Redesigning a nanobody against an Alteribacter KTSC domain-containing protein

The target is a KTSC domain-containing protein from Alteribacter: MLNQPVKQTYYKVHKVTNSIEQKTVEHERTLTMDQNEIQTAHRSFKFKDVFDISYRPLQEEEGLLYLHTSKGVYSYMVKDDPAPFIDAFKKLDRQES

The starting binder is a nanobody, numbered sequentially along its chain: QVQLVESGGGLVQPGGSLRLSCAASRSFDSNIIMGWYRQAPGKERESVASHIPDMPPVYADSVKGRFTISRDNAKNTVYLQMNSLKPEDTAVYYCTTRDVLIGGYSWGQGTQVTVSS

Predicted structure:
């Protein structure tokens, strides 16, 4: 059991277009996990519906965190080490299965 | 704006095989997750298989070892090889795409797979 929810910072990327140029904008968001669910800014996954969490490094301090769920694979850009979040998931998954 | 067309569904006996195809109208950037979902009558739509850039494919537990997802970039096509089919695999199968950074789903119209004796 977790004493407090575990958090992972991620960045939502979108493109902003004006009359002449296109820019990429990033907004800081948070994934929050407890024994019941994993929440994002825009959706919630029941913990039992998340089968695995994996990580693909891109460059130095950036990478993609993947949630493998019954509703598909969801990707989140992260800029810090997601190992604590992934390890917490694996600990809870062993207890809940 | 990508259009997806599934094909290869049909009626097959238990233990049989089918290969589903999903043709995309345009080539993709390398940052696209391709996936197969299915929906049986009265059930929620569920993920079956996902092809993730530079990562091993992901499968639902119910299909591991029986289904294989693959991608042919030259043909802009993703495939689902379905072996050892069971009646519980009966569903409409949908192909999807999603960008790993910005999201945005495209869906096909679906192809019916029926596994019955």
């Amino acid at each position: 059991m977790l004493n407090q929810p575990v958090k992972q910072t991620y960045y939502k990327v979108h493109k902003v277009t004006n009359s002449i140029e296109q820019k990429t904008v990033e907004h800081e968001r948070t994934l929050t996990m407890d024994q019941n669910e994993i929440q994002t800014a825009h959706r919630s996954f029941k913990f039992k519906d998340v089968f695995d969490i994996s990580y693909r490094p891109l460059q130095e301090e950036e990478g993609l965190l993947y949630l493998h769920t019954s509703k598909g694979v969801y990707s989140y850009m992260v800029k810090d080490d997601p190992a604590p979040f992934i390890d917490a998931f694996k600990k809870l998954d062993r207890q809940e299965s | 704006q990508v259009q997806l067309v599934e094909s290869g569904g049909g009626l097959v006996q238990p233990g049989g095989s089918l290969r589903l195809s999903c043709a995309a109208s345009r080539s993709f950037d390398s940052n696209i997750i391709m996936g197969w979902y299915r929906q049986a009558p009265g059930k929620e739509r569920e993920s079956v298989a996902s092809h993730i850039p530079d990562m091993p494919p992901v499968y639902a537990d119910s299909v591991k070892g029986r289904f294989t997802i693959s991608r042919d970039n030259a043909k802009n096509t993703v495939y689902l090889q379905m072996n050892s089919l069971k009646p519980e695999d009966t569903a409409v199968y949908y192909c999807t795409t999603r960008d790993v950074l910005i999201g945005g789903y495209s869906w096909g119209q679906g192809t019916q797979v029926t596994v019955s004796s």

All structures and binding changes here are computed predictions, not experimental observations.

Do S30I, M55L and G103D together compromise predicted binding?

Result: No, predicted binding is about the same, and the starting design stays. In CDR1, I30 newly meets target R56. In CDR2, L55 settles against target Y66, which methionine only grazed, and in CDR3, D103 forms a salt bridge with target K12. Lost contacts with target V73 and M77 may offset these gains.

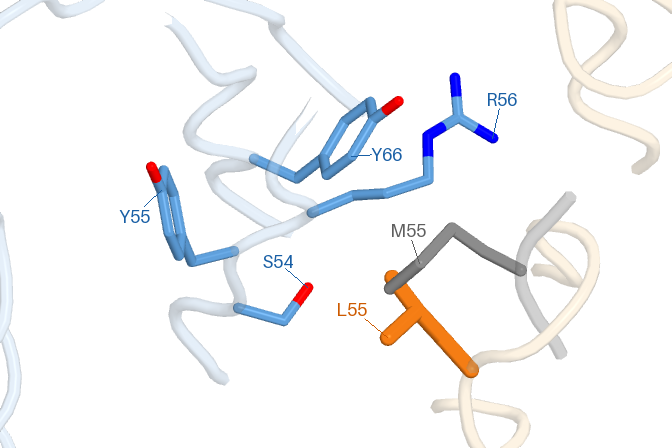
M55L beside target S54, Y55, R56 and Y66, with the old side chain gray, the new one orange and target residues blue. Throughout, dashed lines are the polar contacts of just the one model drawn; the text goes by what most predictions agree on, which may be fewer bonds.

After I52S, P53R and R98Y, how well is this binder expected to bind?

Result: Probably less well, so the mutations are dropped. The model cannot place this mutant reliably. Serine gives up the greasy bulk that I52 laid against target Y66 and V73, and R53 brings positive charge near target R56. Either could hurt, as could replacing R98, which hydrogen-bonded to the backbone of target V73.

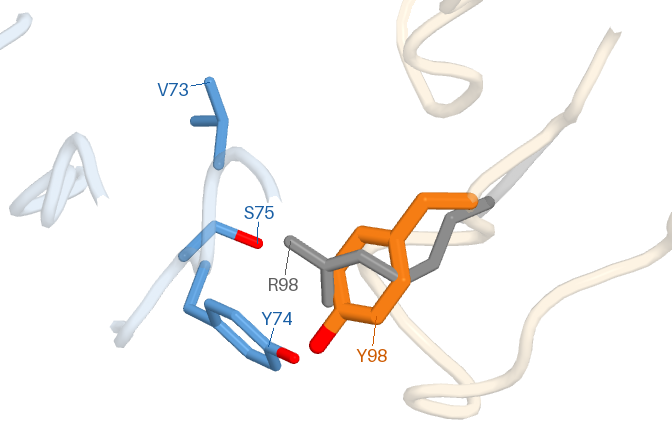
R98Y, overlaid on the earlier pose, near target V73, Y74 and S75.

What is the call on P53S, D54G, R98L and I102L: keep, cut or indifferent?

Result: Keep; predicted binding improves, making this the best design so far. S53 retains the backbone hydrogen bond to target R56, and the binder's S50 gains a hydrogen bond to target H68. Yet G54 forfeits a salt bridge with target R56, L98 loses the bond to target V73, and L102 no longer reaches target V13. The contacts hardly explain the gain, though serine and glycine may let CDR2 settle more comfortably.

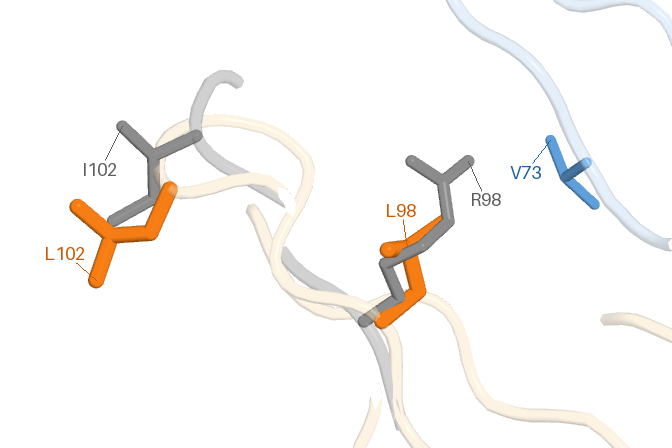
R98L and I102L near target V73, with the old binder overlaid on the new pose.

Would a mutant with S50L, M55F, L98R and V100S be predicted to bind more weakly than the best design so far, or more strongly?

Result: Much more weakly, most likely, with no dependable pose, and it is discarded. Leucine cannot make S50's hydrogen bond to target H68, and a rigid phenylalanine may fit poorly where M55 lay among target S54, R56 and Y66.

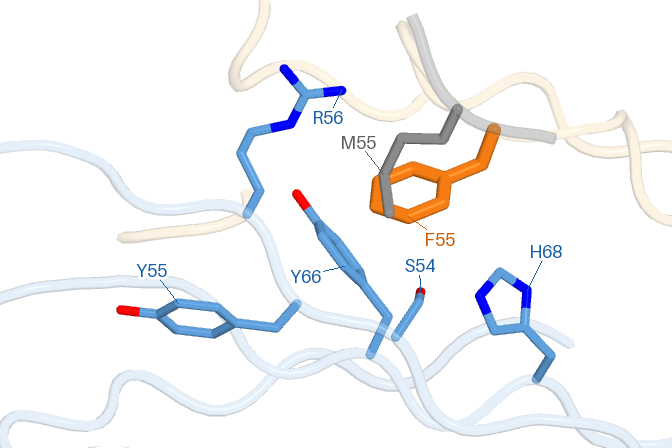
M55F beside target S54, Y55, R56, Y66 and H68.

Do S30I, N31F and M55L strengthen the binder's modelled hold on the target?

Result: Yes, binding is predicted to strengthen, and all three are carried forward. N31 had no lasting contact, whereas F31 lays its ring against target L58 and L64. I30 rests on target R56 and L55 on target Y66, although the S50 hydrogen bond drops out. Covering two leucines is a plausible source of the gain, since S30I and M55L brought none in the first mutant, but that mutant differed in other ways too.

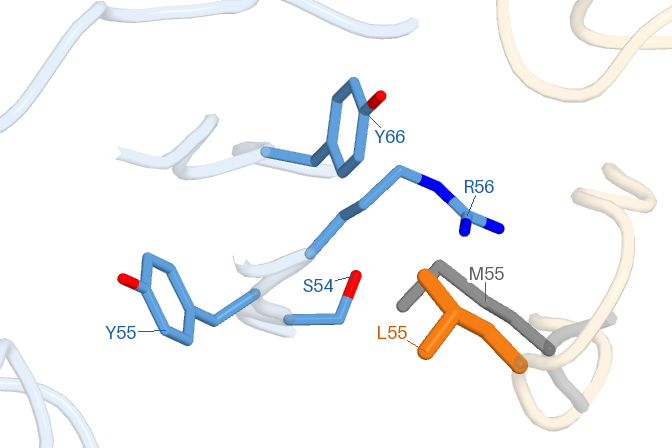
M55L near target S54, Y55, R56 and Y66.

What is the binding verdict on D29T, L98R and Y105E?

Result: Indifferent; no real change is predicted, and none of the three is kept. R98 exchanges leucine's nonpolar contact with target V73 for a hydrogen bond to its backbone, perhaps an even trade. Neither T29 nor E105 engages the target.

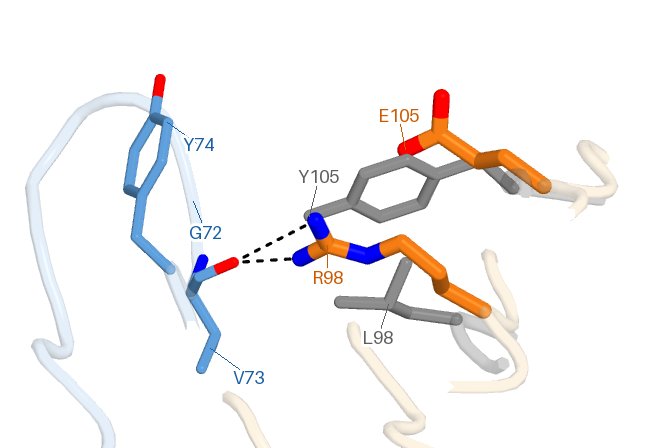
L98R and Y105E near target G72, V73 and Y74.

Do I30V, V58A and Y105W compromise predicted binding?

Result: Yes, predicted binding is weaker, so they are left behind. V30 still reaches target R56, and W105 finds no partner. In CDR2, V58 touched target D52 and H68, but the shorter alanine reaches only H68. The binder's D61 also loses target F51, so thinner coverage of this patch may be the cost.

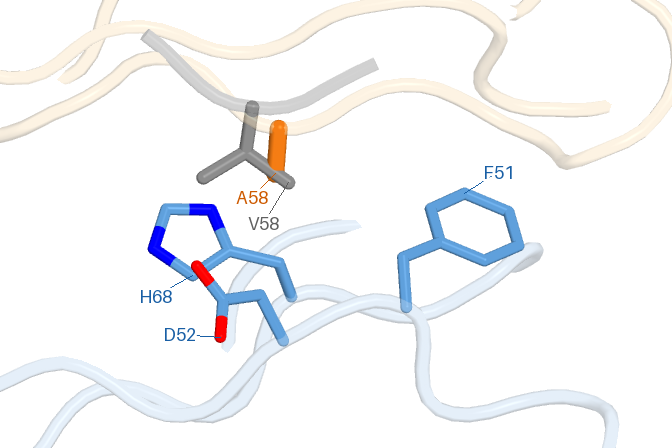
V58A beside target F51, D52 and H68.

After F31M, S53Q, V58I and L98N, how well is this binder expected to bind?

Result: Probably far less well; its placement is uncertain and it is set aside. M31 removes the ring from target L58 and L64, N98 puts a polar group by target V73, and Q53 and I58 add bulk to CDR2. Their effects cannot be separated.

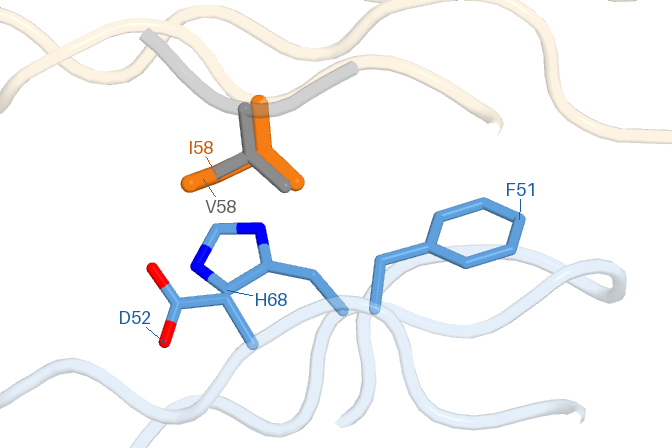
V58I beside target F51, D52 and H68.

Keep, cut or indifferent: F31Y, S50L and S53D?

Result: Cut; predicted binding worsens sharply, and no convincing complex emerges. Y31 brings a hydroxyl to the nonpolar target L58 and L64, while L50 may crowd target H68. Aspartate might seem a match for target R56, but position 53 bonded to it through the backbone, which needs no charge.

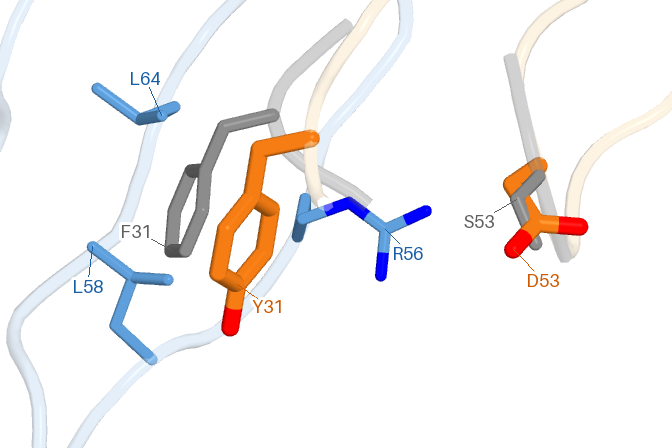
F31Y and S53D, overlaid on the earlier pose, near target R56, L58 and L64.

Would S50G, G54K and V100P make predicted binding weaker or stronger?

Result: Much weaker, most likely, with no trustworthy pose, so nothing is kept. K54 places a positive charge near target R56. Proline replaces a valine that leaned on target Y66 and restricts the CDR3 backbone, while G50 has no hydroxyl to offer target H68.

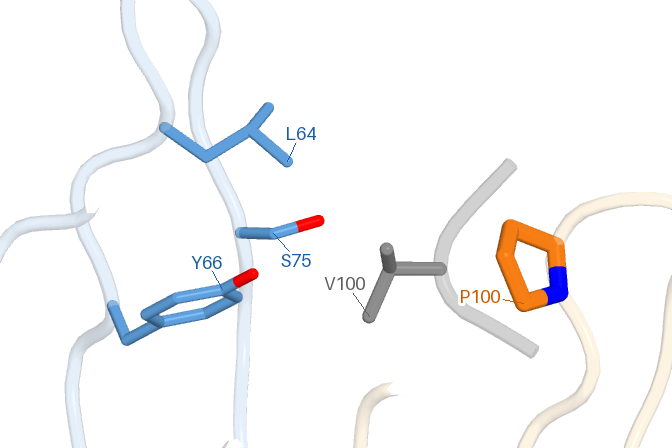
V100P, overlaid on the earlier pose, near target L64, Y66 and S75.

Do I33V, M34L and Y105E strengthen the binder's modelled hold?

Result: Yes, the model predicts stronger binding, and this becomes the best design so far. In CDR1, V33 keeps target V73 but releases target Y66, while L34 and E105 make no steady contact. Elsewhere, S50 regains its hydrogen bond to target H68, S47 meets target S70, and V58 takes over target F51 from the binder's D61. The smaller valine may let the binder seat better, though no mutant tests it alone.

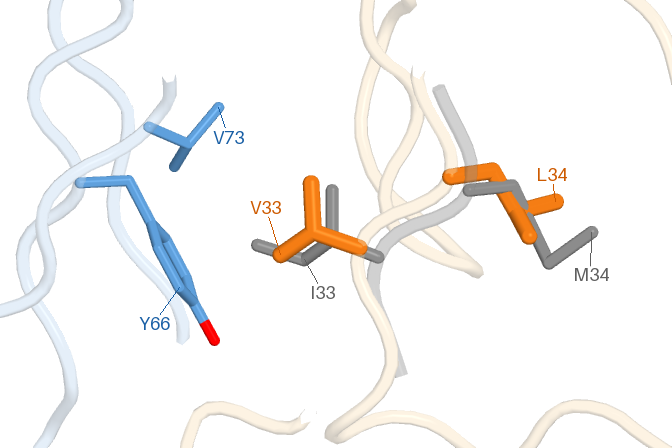
I33V and M34L, shown with target Y66 and V73.

What is the verdict on S50V, S53M and G54A?

Result: Unfavorable; predicted binding weakens, and the mutant is dropped. M53 preserves the backbone bond to target R56, which A54, like glycine, only brushes. V50 touches target V73 but loses the hydrogen bond to target H68, suggesting that a small polar group suits this spot better.

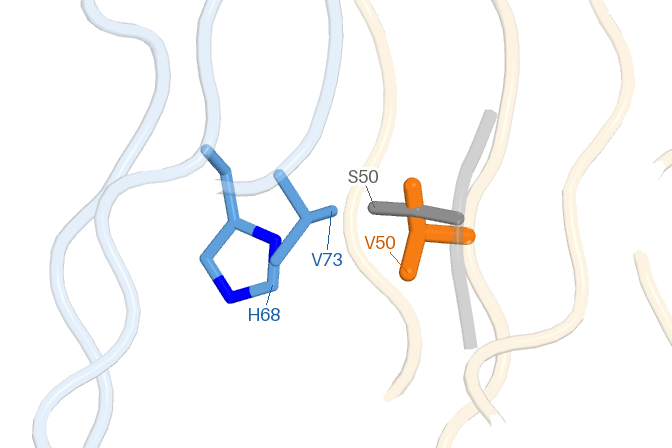
S50V beside target H68 and V73.

Do I30V, I52L and V58K compromise predicted binding?

Result: Yes, severely in the prediction, which finds no reliable pose, so they are rejected. Lysine could in principle pair with target D52, but it replaces a compact valine nestled against target F51, D52 and H68. L52 also shifts the branching of the side chain that met target Y66, and V30 shortens the one on target R56.

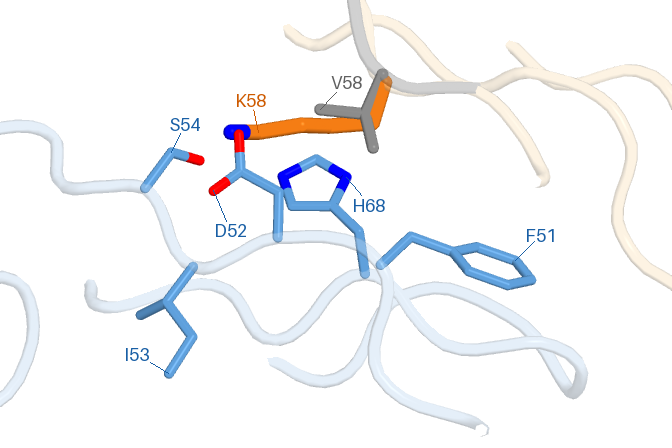
V58K, overlaid on the earlier pose, near target F51, D52, I53, S54 and H68.

After S53P, L55P and L98K, how well is this binder expected to bind?

Result: Probably far less well, and the best design so far stands. P53 loses the backbone bond to target R56, and P55 touches target S54 instead of Y66. K98 gains a hydrogen bond to the backbone of target V73, apparently too little to compensate. The starting design made the R56 bond with P53, so the trouble may lie with P55 or with two prolines so close together.

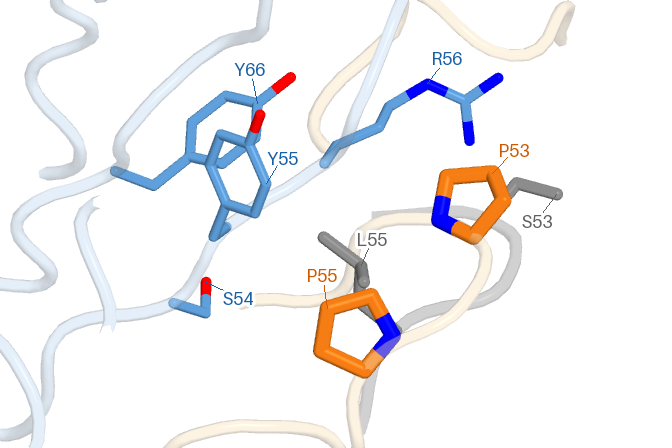
L55P and S53P near target S54, Y55, R56 and Y66.

What is the call on I52L, G54S, L55S and Y59V?

Result: Cut; predicted binding falls steeply, and the pose is unresolved. I52 and L55 both rested on the ring of target Y66. Reshaping one and making the other small and polar plausibly undoes that hydrophobic contact. The replaced G54 and Y59 had only skimmed the target.

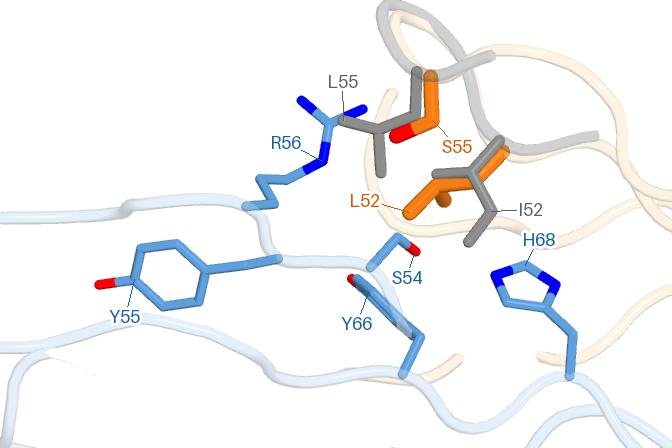
I52L and L55S near target S54, Y55, R56, Y66 and H68.

Would a mutant with I52Q, G54Q, L55F and Y59G be predicted to bind more weakly or more strongly?

Result: Far more weakly, most likely; it cannot be docked with confidence and is not kept. Both CDR2 partners of target Y66 change again, one to a polar amide and one to a bulky ring. Losing glycine at 54 and gaining it at 59 may also alter the loop's shape.

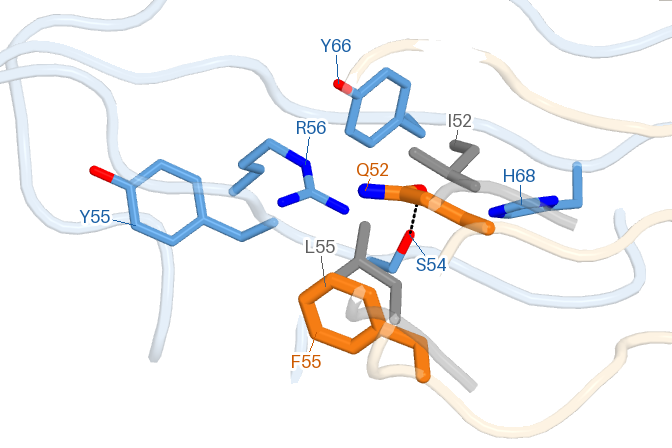
I52Q and L55F near target S54, Y55, R56, Y66 and H68.

Do F31I, S50W, S53W and V58L strengthen the binder's modelled hold?

Result: No, predicted binding gets much weaker, with no credible pose, and they are discarded. Tryptophans replace small serines next to target H68 and R56, probably overcrowding the interface. L58 enlarges the binder's side chain facing target F51, and I31 takes the ring away from the target's leucines.

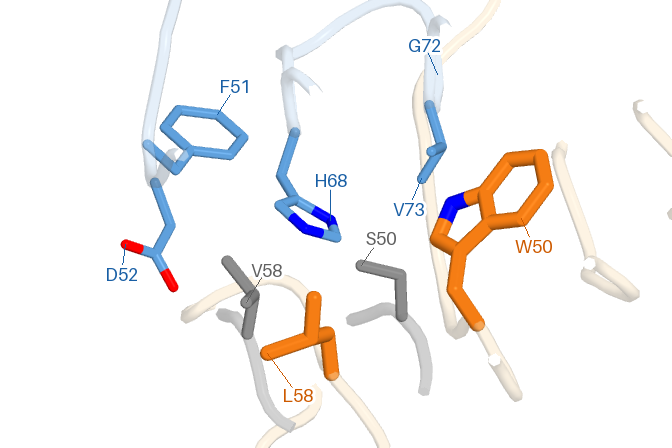
V58L and S50W near target F51, D52, H68, G72 and V73.

What is the binding verdict on L98R, D99Y and G103N?

Result: Unfavorable; weaker binding is predicted, so they are not adopted. R98 only grazes target V73, as leucine did, and Y99 and N103 find no partners. The binder gains contacts with target L64 and K71 while I30 loses target R56, so the contacts offer no clear explanation.

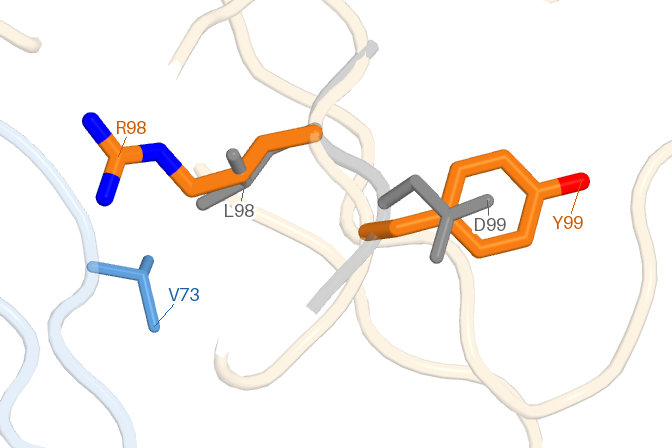
L98R and D99Y near target V73.

The best design overall carries S30I, N31F, I33V, M34L, P53S, D54G, M55L, R98L, I102L and Y105E. It is predicted to bind far better than the start, with moderate confidence in its interface. Its sequence is: QVQLVESGGGLVQPGGSLRLSCAASRSFDIFIVLGWYRQAPGKERESVASHISGLPPVYADSVKGRFTISRDNAKNTVYLQMNSLKPEDTAVYYCTTLDVLLGGESWGQGTQVTVSS

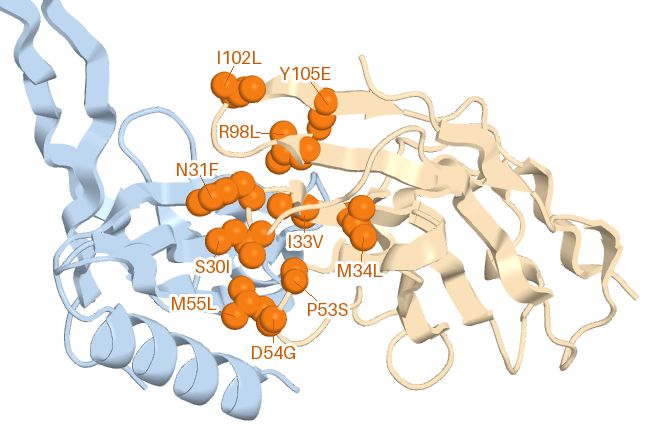
The final complex, with the target pale blue, the binder pale orange and side chains that differ from the start as orange spheres.

The predictions favor a binder that covers the target's strands with well-fitted hydrophobic side chains, though the mutations always came in groups, so each preference is an inference. In CDR1, that means isoleucine at 30 against target R56, phenylalanine at 31 over target L58 and L64, and valine at 33 on target V73. In CDR2, it means I52 and L55 on target Y66, and a compact V58 against target F51, D52 and H68. In CDR3, V100 rests against target S75.

Polar anchors complete the interface. The binder's S50 hydrogen-bonds to target H68 and S53 makes a backbone bond to target R56. The unchanged framework supplies a salt bridge from E44 to target K71 and a backbone bond from S47 to target S70.

The predictions favor keeping positions 50, 53 and 54 small. They argue against adding bulk, charge or proline to CDR2, disturbing the partners of target Y66, or resizing the binder's V58. An extra salt bridge or hydrogen bond does not by itself promise better predicted binding; here the overall fit appears to matter more.